Mutating a nanobody against a halobacterial rhodanese domain

The starting design was a 125-residue nanobody (VHH) modelled against a rhodanese domain-containing protein from Halobacteria. All structures and effects described here came from structure prediction and may not match real binding. Residues are numbered sequentially along each chain, not by an antibody scheme.

Target sequence: MSSIGPGRLDDRRAAEDVFVLDIRPADAYRDGHIEGSHNAPVYDDLREGEVEALDPHLDELPEDGEIVTVCKAGVVARSATNHLESAGYDATTLTGGYAGWRQYERNTVLYRLAAFARRVLP

Starting nanobody: EVQLVESGGGLVQPGGSLRLSCAASGVTTSNSVMGWFRQAPGKGREFVATHVIRDGESRTNYADSVKGRFTISRDNAGNSVYLQMNSLRAEDTAVYYCLFRRLRVDDGGRSYRYWGQGTQVTVSS

Backbone model:
């Protein structure tokens, strides 16, 4: 199963080399999401094994670009990745989902603060 | 150089059968998708069936409209795919395209996709 970590995803987003597909419910997406991501709110359907719920959203996806699937914790998104691969797309799963992304963002802020403090302290 | 060679299309009566074949050359098959999409006049290209090889395991997938009537299979080397089409209906009339996609193995890997030239399937009463 193909997967990508948040640091690597962040690098690819900066290069505009990736399409981020967030499958979480619309209210969760609205409350916070990876900037620039696209929401296809089919989490509940996928959790119940109803992978065809993705089919109406396929026209929204790039045919040739890398697609990174995002859910809450990275488990249900694997079903989306498998389905997208079966439909002929280039798909991979964000390890740790949006929760892992949030932790990455926090750690990145802390690293930047620590690096700044090191530069200005006597 | 990647080449996809399709065969097996033709004219058939409703209820009849056809077998499509597609052979890929110049490809790496260990993590790959091969399969069939179709395009009827005036419509977009539609998923029909795929065979996925991933990490030594394989799986097949079918559009709801063909489940129970079509069977996809792939040779042991993984570079040829076949579509057995039974109980054909007029709505199955389309140009059928072979797909090959190399699946991404790691976050630094590459994926590439090729389409065949298409083979016509016509189901006419």
């Amino acid at each position: 199963m193909s997967s990508i970590g948040p640091g690597r995803l962040d690098d690819r987003r900066a290069a505009e080399d990736v399409f981020v597909l967030d499958i979480r419910p619309a209210d969760a997406y609205r409350d916070g999401h990876i900037e620039g991501s696209h929401n296809a709110p089919v989490y509940d359907d996928l959790r119940e094994g109803e992978v065809e719920a993705l089919d109406p959203h396929l026209d929204e996806l790039p045919e040739d670009g890398e697609i990174v699937t995002v859910c809450k914790a990275g488990v249900v998104a694997r079903s989306a990745t498998n389905h997208l691969e079966s439909a002929g797309y280039d798909a991979t799963t964000l390890t740790g989902g949006y929760a892992g992304w949030r932790q990455y963002e926090r750690n990145t802020v802390l690293y930047r603060l620590a690096a700044f403090a090191r530069r200005v302290l006597p | 150089e990647v080449q996809l060679v399709e065969s097996g299309g033709g004219l058939v009566q409703p209820g009849g059968s056809l077998r499509l074949s597609c052979a890929a050359s110049g490809v790496t098959t260990s993590n790959s998708v091969m399969g069939w999409f179709r395009q009827a006049p005036g419509k977009g290209r539609e998923f029909v069936a795929t065979h996925v090889i991933r990490d030594g395991e394989s799986r097949t997938n079918y559009a709801d409209s063909v489940k129970g009537r079509f069977t996809i299979s792939r040779d042991n080397a993984g570079n040829s795919v076949y579509l057995q089409m039974n109980s054909l209906r007029a709505e199955d009339t389309a140009v059928y395209y072979c797909l090959f996609r190399r699946l991404r193995v790691d976050d630094g890997g590459r994926s590439y996709r090729y389409w065949g030239q298409g083979t016509q399937v016509t189901v006419s009463s």

The nanobody's CDR2 loop and nearby framework lay against the target helix carrying Asn82, Glu85 and Ser86. CDR3 covered the target's following loop, Gly88 to Asp90, and reached its acidic Glu63, Asp64 and Glu66 and its basic Arg8 and Arg12. Binder arginines supplied most of the salt bridges.

The first variant combined Thr50 to Val, Leu99 to Phe and Gly108 to Tyr. Thr50 in CDR2 had rested on target Ser86 and hydrogen-bonded to its backbone, while Leu99 and Gly108 in CDR3 had grazed target Gly88 and Arg12, respectively. The prediction classed this variant as strongly affinity-reducing. It gave no reliable pose. Valine lacks threonine's hydroxyl, which may have mattered, but either new aromatic ring could also have crowded the interface.

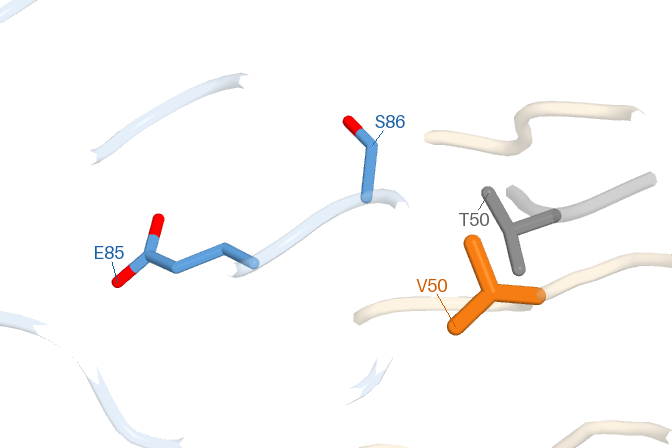
Thr50 to Val near target Glu85 and Ser86, with the old side chain gray, the new one orange and target residues blue. These views use one predicted model apiece and draw its polar contacts as dashes; only those that persist from model to model count as bonds in the text.

Next came Val52 to Ile, at a CDR2 residue that had only brushed target Ser86. In terms of predicted binding, it was neither a gain nor a loss, and the starting design was kept. The longer side chain packed against target Glu85. Elsewhere, binder Arg104 traded a salt bridge with target Asp90 for one with Asp17, and binder Lys67 lost its bridge to target Glu52, so gains and losses may have cancelled.

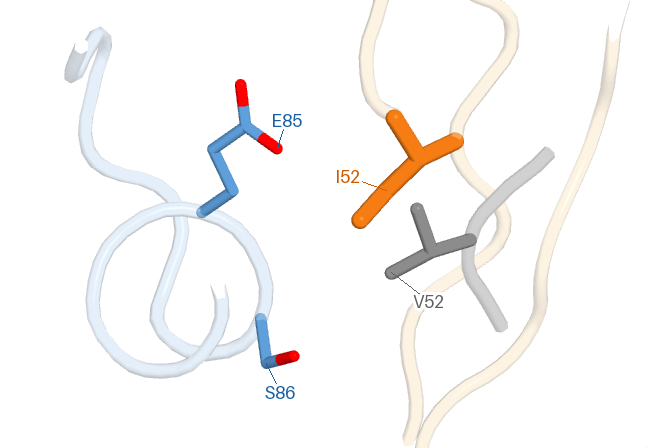
Val52 to Ile beside target Glu85 and Ser86.

Val105 to Thr changed a CDR3 residue with no consistent target contact. With this mutation, affinity was expected to hold about steady, and it was not retained. The threonine just reached target Met1, while binder Asp107 lost its packing and salt bridge with target Arg8. Position 105 seemed too peripheral for a similarly sized substitute to matter much.

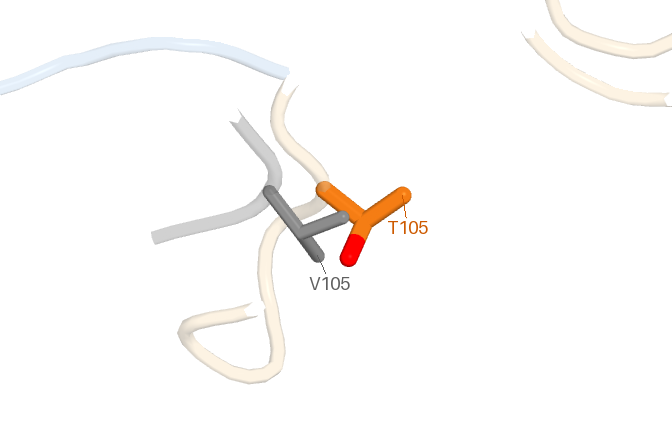
Val105 to Thr, with no target residue near enough to draw.

Arg59 to Ser replaced a CDR2 side chain that had formed a salt bridge with target Glu85 and a hydrogen bond to the backbone of Asn82. Under this variant, interaction with the target was predicted to be disfavoured. No dependable pose emerged, but serine is short and uncharged and probably could not reproduce either link to the helix.

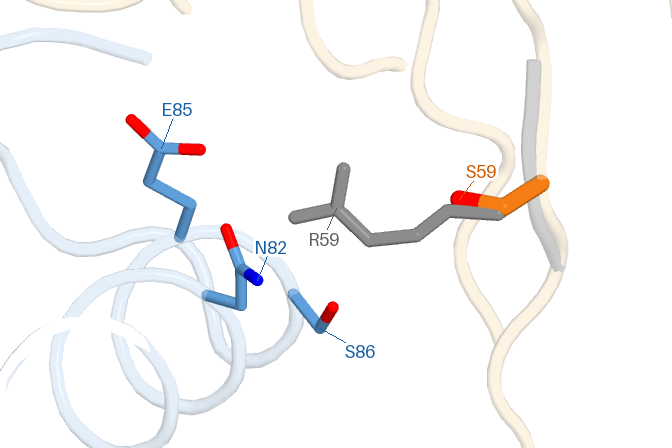
Arg59 to Ser laid onto the earlier pose, with target Asn82, Glu85 and Ser86.

Arg54 to Gln, Arg101 to Tyr and Arg104 to Leu were made together. Arg54 had paired with target Glu85, and Arg101 had lain along target Gly88 to Asp90, bonding to the Gly88 backbone. Arg104 had bridged target Glu66 and Asp90, close to the like charge of Arg12. The modelled complex was likely looser than with the best design so far, and its geometry was uncertain. Removing three positive charges from a largely acidic contact surface was a plausible cause, though no one mutation could be blamed.

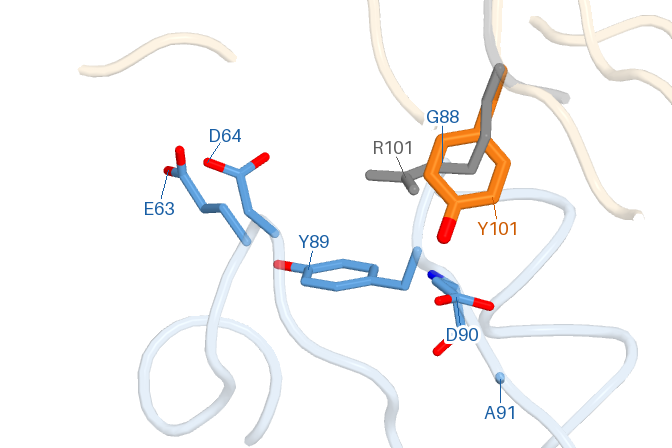
Arg101 to Tyr laid onto the earlier pose, with target Glu63, Asp64 and Gly88 to Ala91.

Ser111 to Lys altered a small CDR3 residue that had sat against target Asp90. The computed classification was strongly affinity-reducing, and the binder could not be placed with confidence. Although lysine complements aspartate in charge, its long side chain may not have fitted the space.

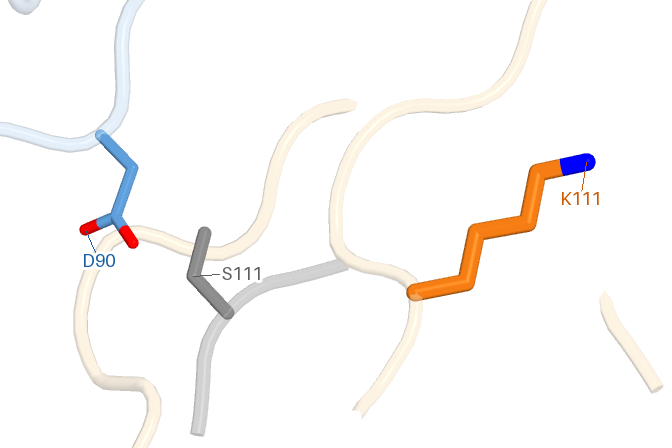
Ser111 to Lys laid onto the earlier pose, beside target Asp90.

The next variant carried Leu99 to Arg, Asp107 to Asn and Ser111 to Thr. Leu99 had lightly touched target Gly88, and Ser111 had contacted target Asp90. Asp107 had packed against target Ile4 and Arg8, with a salt bridge to Arg8 and a backbone hydrogen bond to Arg12. For predicted binding, this was a large step backward. Without a trustworthy pose, the loss of the aspartate's charge could not be separated from the other two changes.

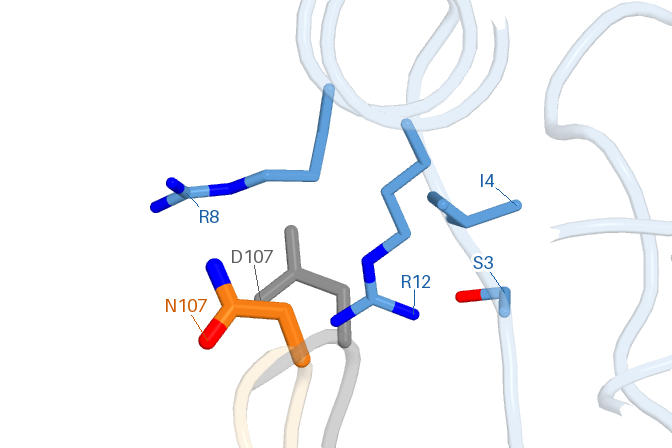
Asp107 to Asn laid onto the earlier pose, with target Ser3, Ile4, Arg8 and Arg12.

Arg101 to Ile, Asp107 to Gln and Arg113 to His followed. Arg101 had covered the target's Gly88 loop, Asp107 had paired with target Arg8, and Arg113 had bridged target Glu63 and Asp64. With all three in the binder, affinity was expected to fall sharply. The model settled on no clear pose. Lost charge pairing at positions 107 and 113 could have contributed, but the mutations' separate effects were unknown.

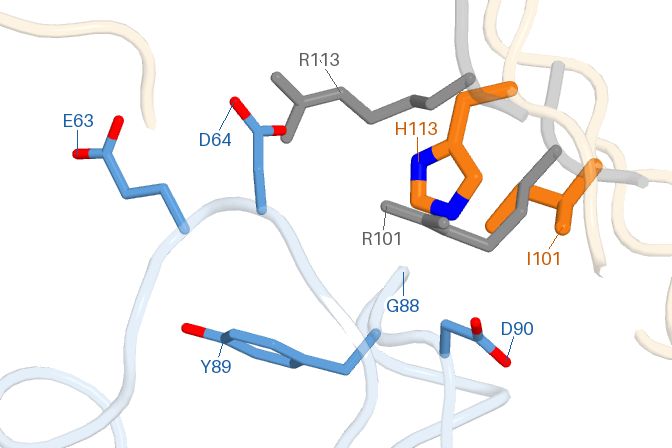
Arg101 to Ile and Arg113 to His, with target Glu63, Asp64 and Gly88 to Asp90.

Val33 to Arg changed a CDR1 residue in marginal contact with target Glu85. Interaction under this variant was predicted to be heavily disfavoured, and no reliable arrangement was found. Binder Arg54 and Arg59 already engaged that glutamate, so another arginine may have brought mainly crowding and repulsion.

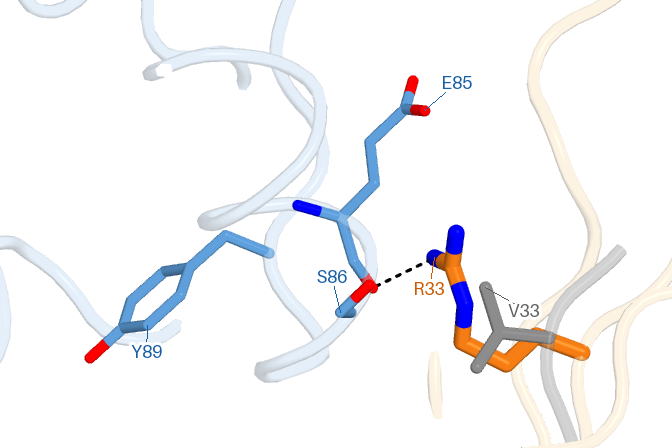
Val33 to Arg near target Glu85, Ser86 and Tyr89.

Thr29 to Phe, Val52 to Ile and Arg101 to Thr were then applied, still to the starting design. Thr29 in CDR1 had made no steady contact, Val52 had skimmed target Ser86, and Arg101 had stretched over target Gly88 to Asp90. The modelled complex was likely much tighter, and this became the best design so far.

The pose shifted. Thr101 kept the hydrogen bond to the target's Gly88 backbone, Ile52 met target Glu85, and Phe29 had no steady partner. Binder Leu99 now packed against target Gly88, and binder Arg54 gained target Ser2 and a salt bridge to Asp90, although some contacts, including the bridge from binder Lys67, were lost. Since Ile52 alone had been neutral, a reasonable inference was that shortening residue 101 let CDR3 seat better, but this variant did not isolate that effect.

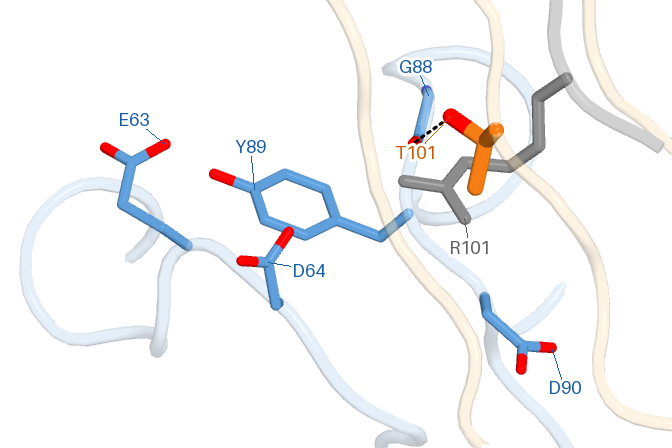
Arg101 to Thr, with target Glu63, Asp64 and Gly88 to Asp90.

On this new background came Thr50 to His, Arg104 to Gln and Arg110 to Tyr. Thr50 had bonded to the target's Ser86 backbone. Arg104 had lain against target Arg12, paired with Asp17 and made a backbone hydrogen bond to Asp90, while Arg110 had grazed target Asp17, Asp64 and Gly65. The prediction classed the variant as strongly affinity-reducing, with no credible pose. Extra bulk at position 50 and lost positive charge near the acidic loops were both possible causes.

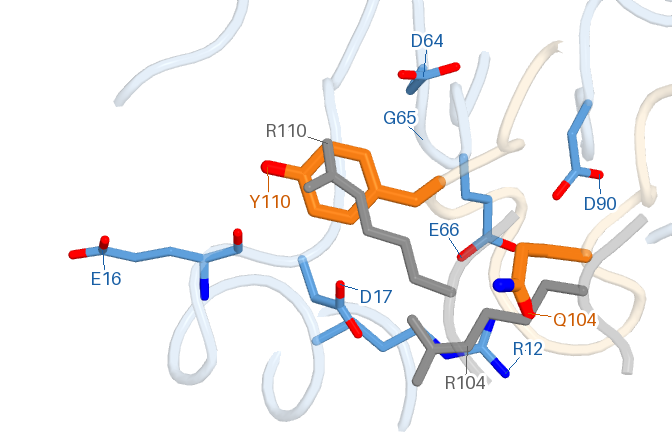
Arg104 to Gln and Arg110 to Tyr laid onto the earlier pose, with target residues including Arg12, Asp17, Asp64 and Asp90.

Ile52 to Lys, Leu99 to Phe and Tyr112 to Phe changed residues that had packed against target Glu85, Gly88 and Asp64, respectively. In terms of computed binding, the set was a large step back from the best design so far. Its contacts could not be read reliably. Phe99 had now appeared in two poorly ranked variants, consistent with limited room by target Gly88, but it was never tested alone.

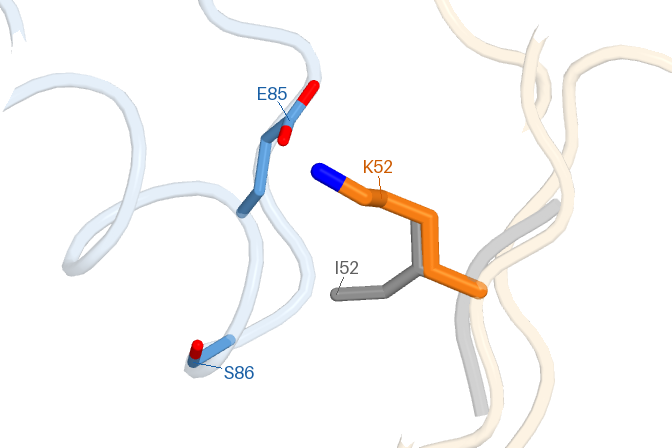
Ile52 to Lys laid onto the earlier pose, beside target Glu85 and Ser86.

Ser111 to His was tried next. In the current pose, the serine had hydrogen-bonded to the backbone of target Gly65 and Glu66, and had both touched and bonded to Asp90. With histidine there, affinity was expected to drop steeply. His111 made no lasting target contact and the binder moved: its framework Phe37 and Phe47 met target Tyr89 and Leu58, while Ile52 left target Glu85 and Arg54 left target Ser2 and Asp90. As with lysine, the side chain was probably too large for the site.

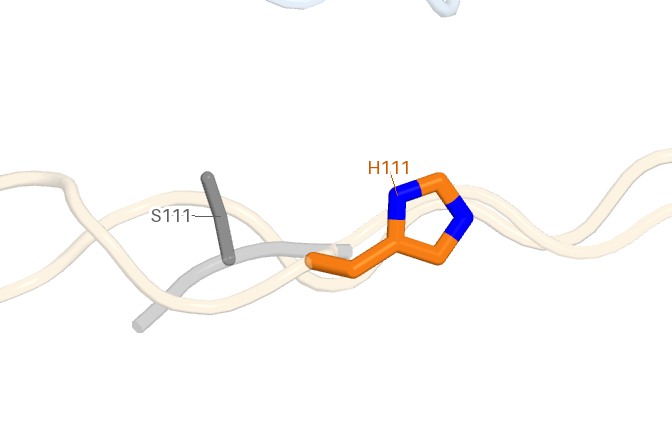
Ser111 to His, with the old binder laid onto the new pose and no target residue near enough to draw.

Thr101 to Arg restored the original residue where threonine had bonded to the target's Gly88 backbone. Under this variant, interaction was predicted to be strongly disfavoured, and the pose became uncertain. The reversal isolated position 101: Phe29 and Ile52 did not sustain the gain without the threonine. Arginine's bulk may have obstructed the shifted pose.

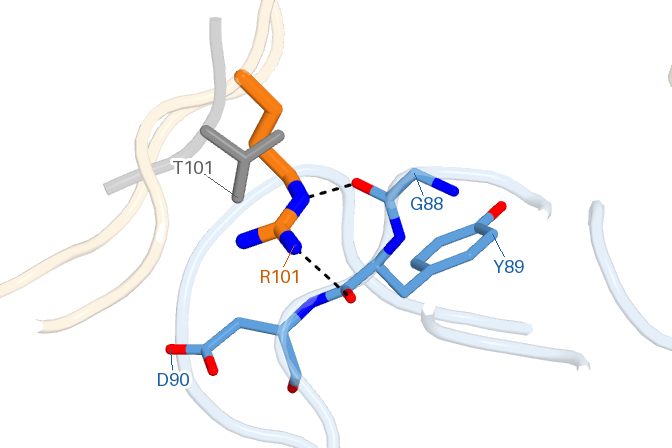
Thr101 to Arg beside target Gly88, Tyr89 and Asp90.

Ser111 to Thr changed, on its own, the serine that had bonded to target Gly65, Glu66 and Asp90. The modelled complex was likely tighter than with the best design so far, and the mutation was kept. Thr111 retained the Asp90 contacts and the backbone-to-backbone bond with Gly65, but not serine's other bonds to that loop. Binder Ile52 added packing against target Ser86, and binder Arg104 gained contacts with target Glu66 and the Asp17 backbone. Binder Arg54 lost its bridge to target Asp90, and binder Asn61 its hydrogen bond to target Ser86.

Threonine preserves the hydroxyl and adds only a methyl group, which may have steadied the loop without crowding it. Its earlier poor showing could have reflected the accompanying mutations or the different background.

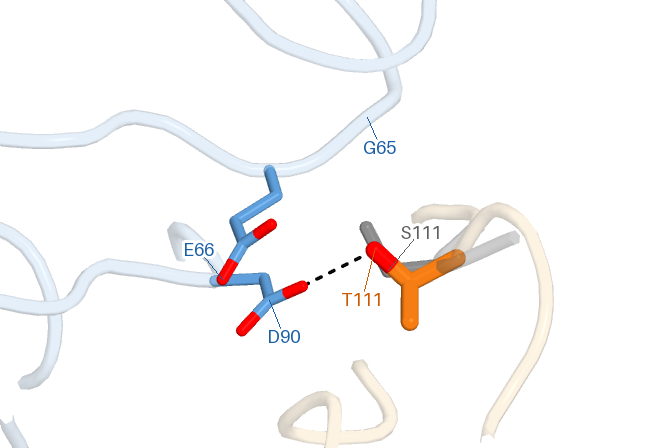
Ser111 to Thr, with target Gly65, Glu66 and Asp90.

The best design overall carried Thr29 to Phe, Val52 to Ile, Arg101 to Thr and Ser111 to Thr. It was predicted to bind far better than the start, with a confidently modelled interface.

Final nanobody: EVQLVESGGGLVQPGGSLRLSCAASGVTFSNSVMGWFRQAPGKGREFVATHIIRDGESRTNYADSVKGRFTISRDNAGNSVYLQMNSLRAEDTAVYYCLFTRLRVDDGGRTYRYWGQGTQVTVSS

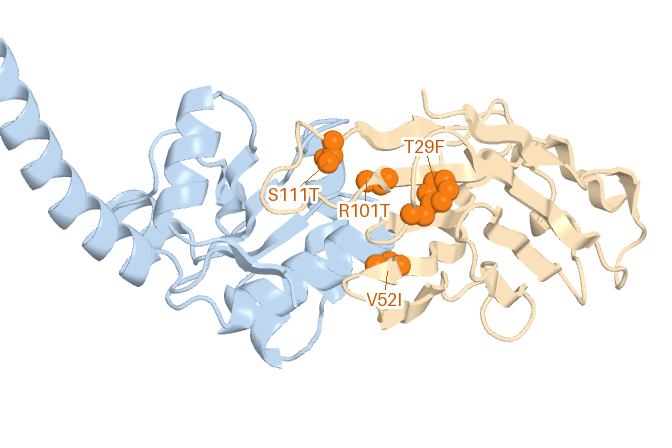
The final complex, with the target pale blue, the binder pale orange and the mutated side chains as orange spheres.

For this target, the predictions favoured small hydroxyl-bearing residues against the Gly88 to Asp90 loop. Threonine at binder positions 101 and 111 had the clearest support, with Leu99 and Leu103 packing against the same loop. Along the target helix, the preferred binder used Arg59 to reach Asn82 and Glu85, Thr50 to bond to Ser86, and an aliphatic residue at 52. Binder Arg54 paired with target Glu85, Arg104 with Asp17 and Glu66, and Arg113 with Glu63, while binder Asp106 had taken over the bridge to target Arg8. Those four charges were never tested singly, and no benefit of Phe29 was established.

The predictions disfavoured arginine at binder positions 33 and 101, lysine or histidine at 111, serine at 59, and combinations that stripped away salt bridges. They favoured keeping positive charge where a long side chain had room to reach an acidic partner, and keeping side chains compact where the two proteins lay close together.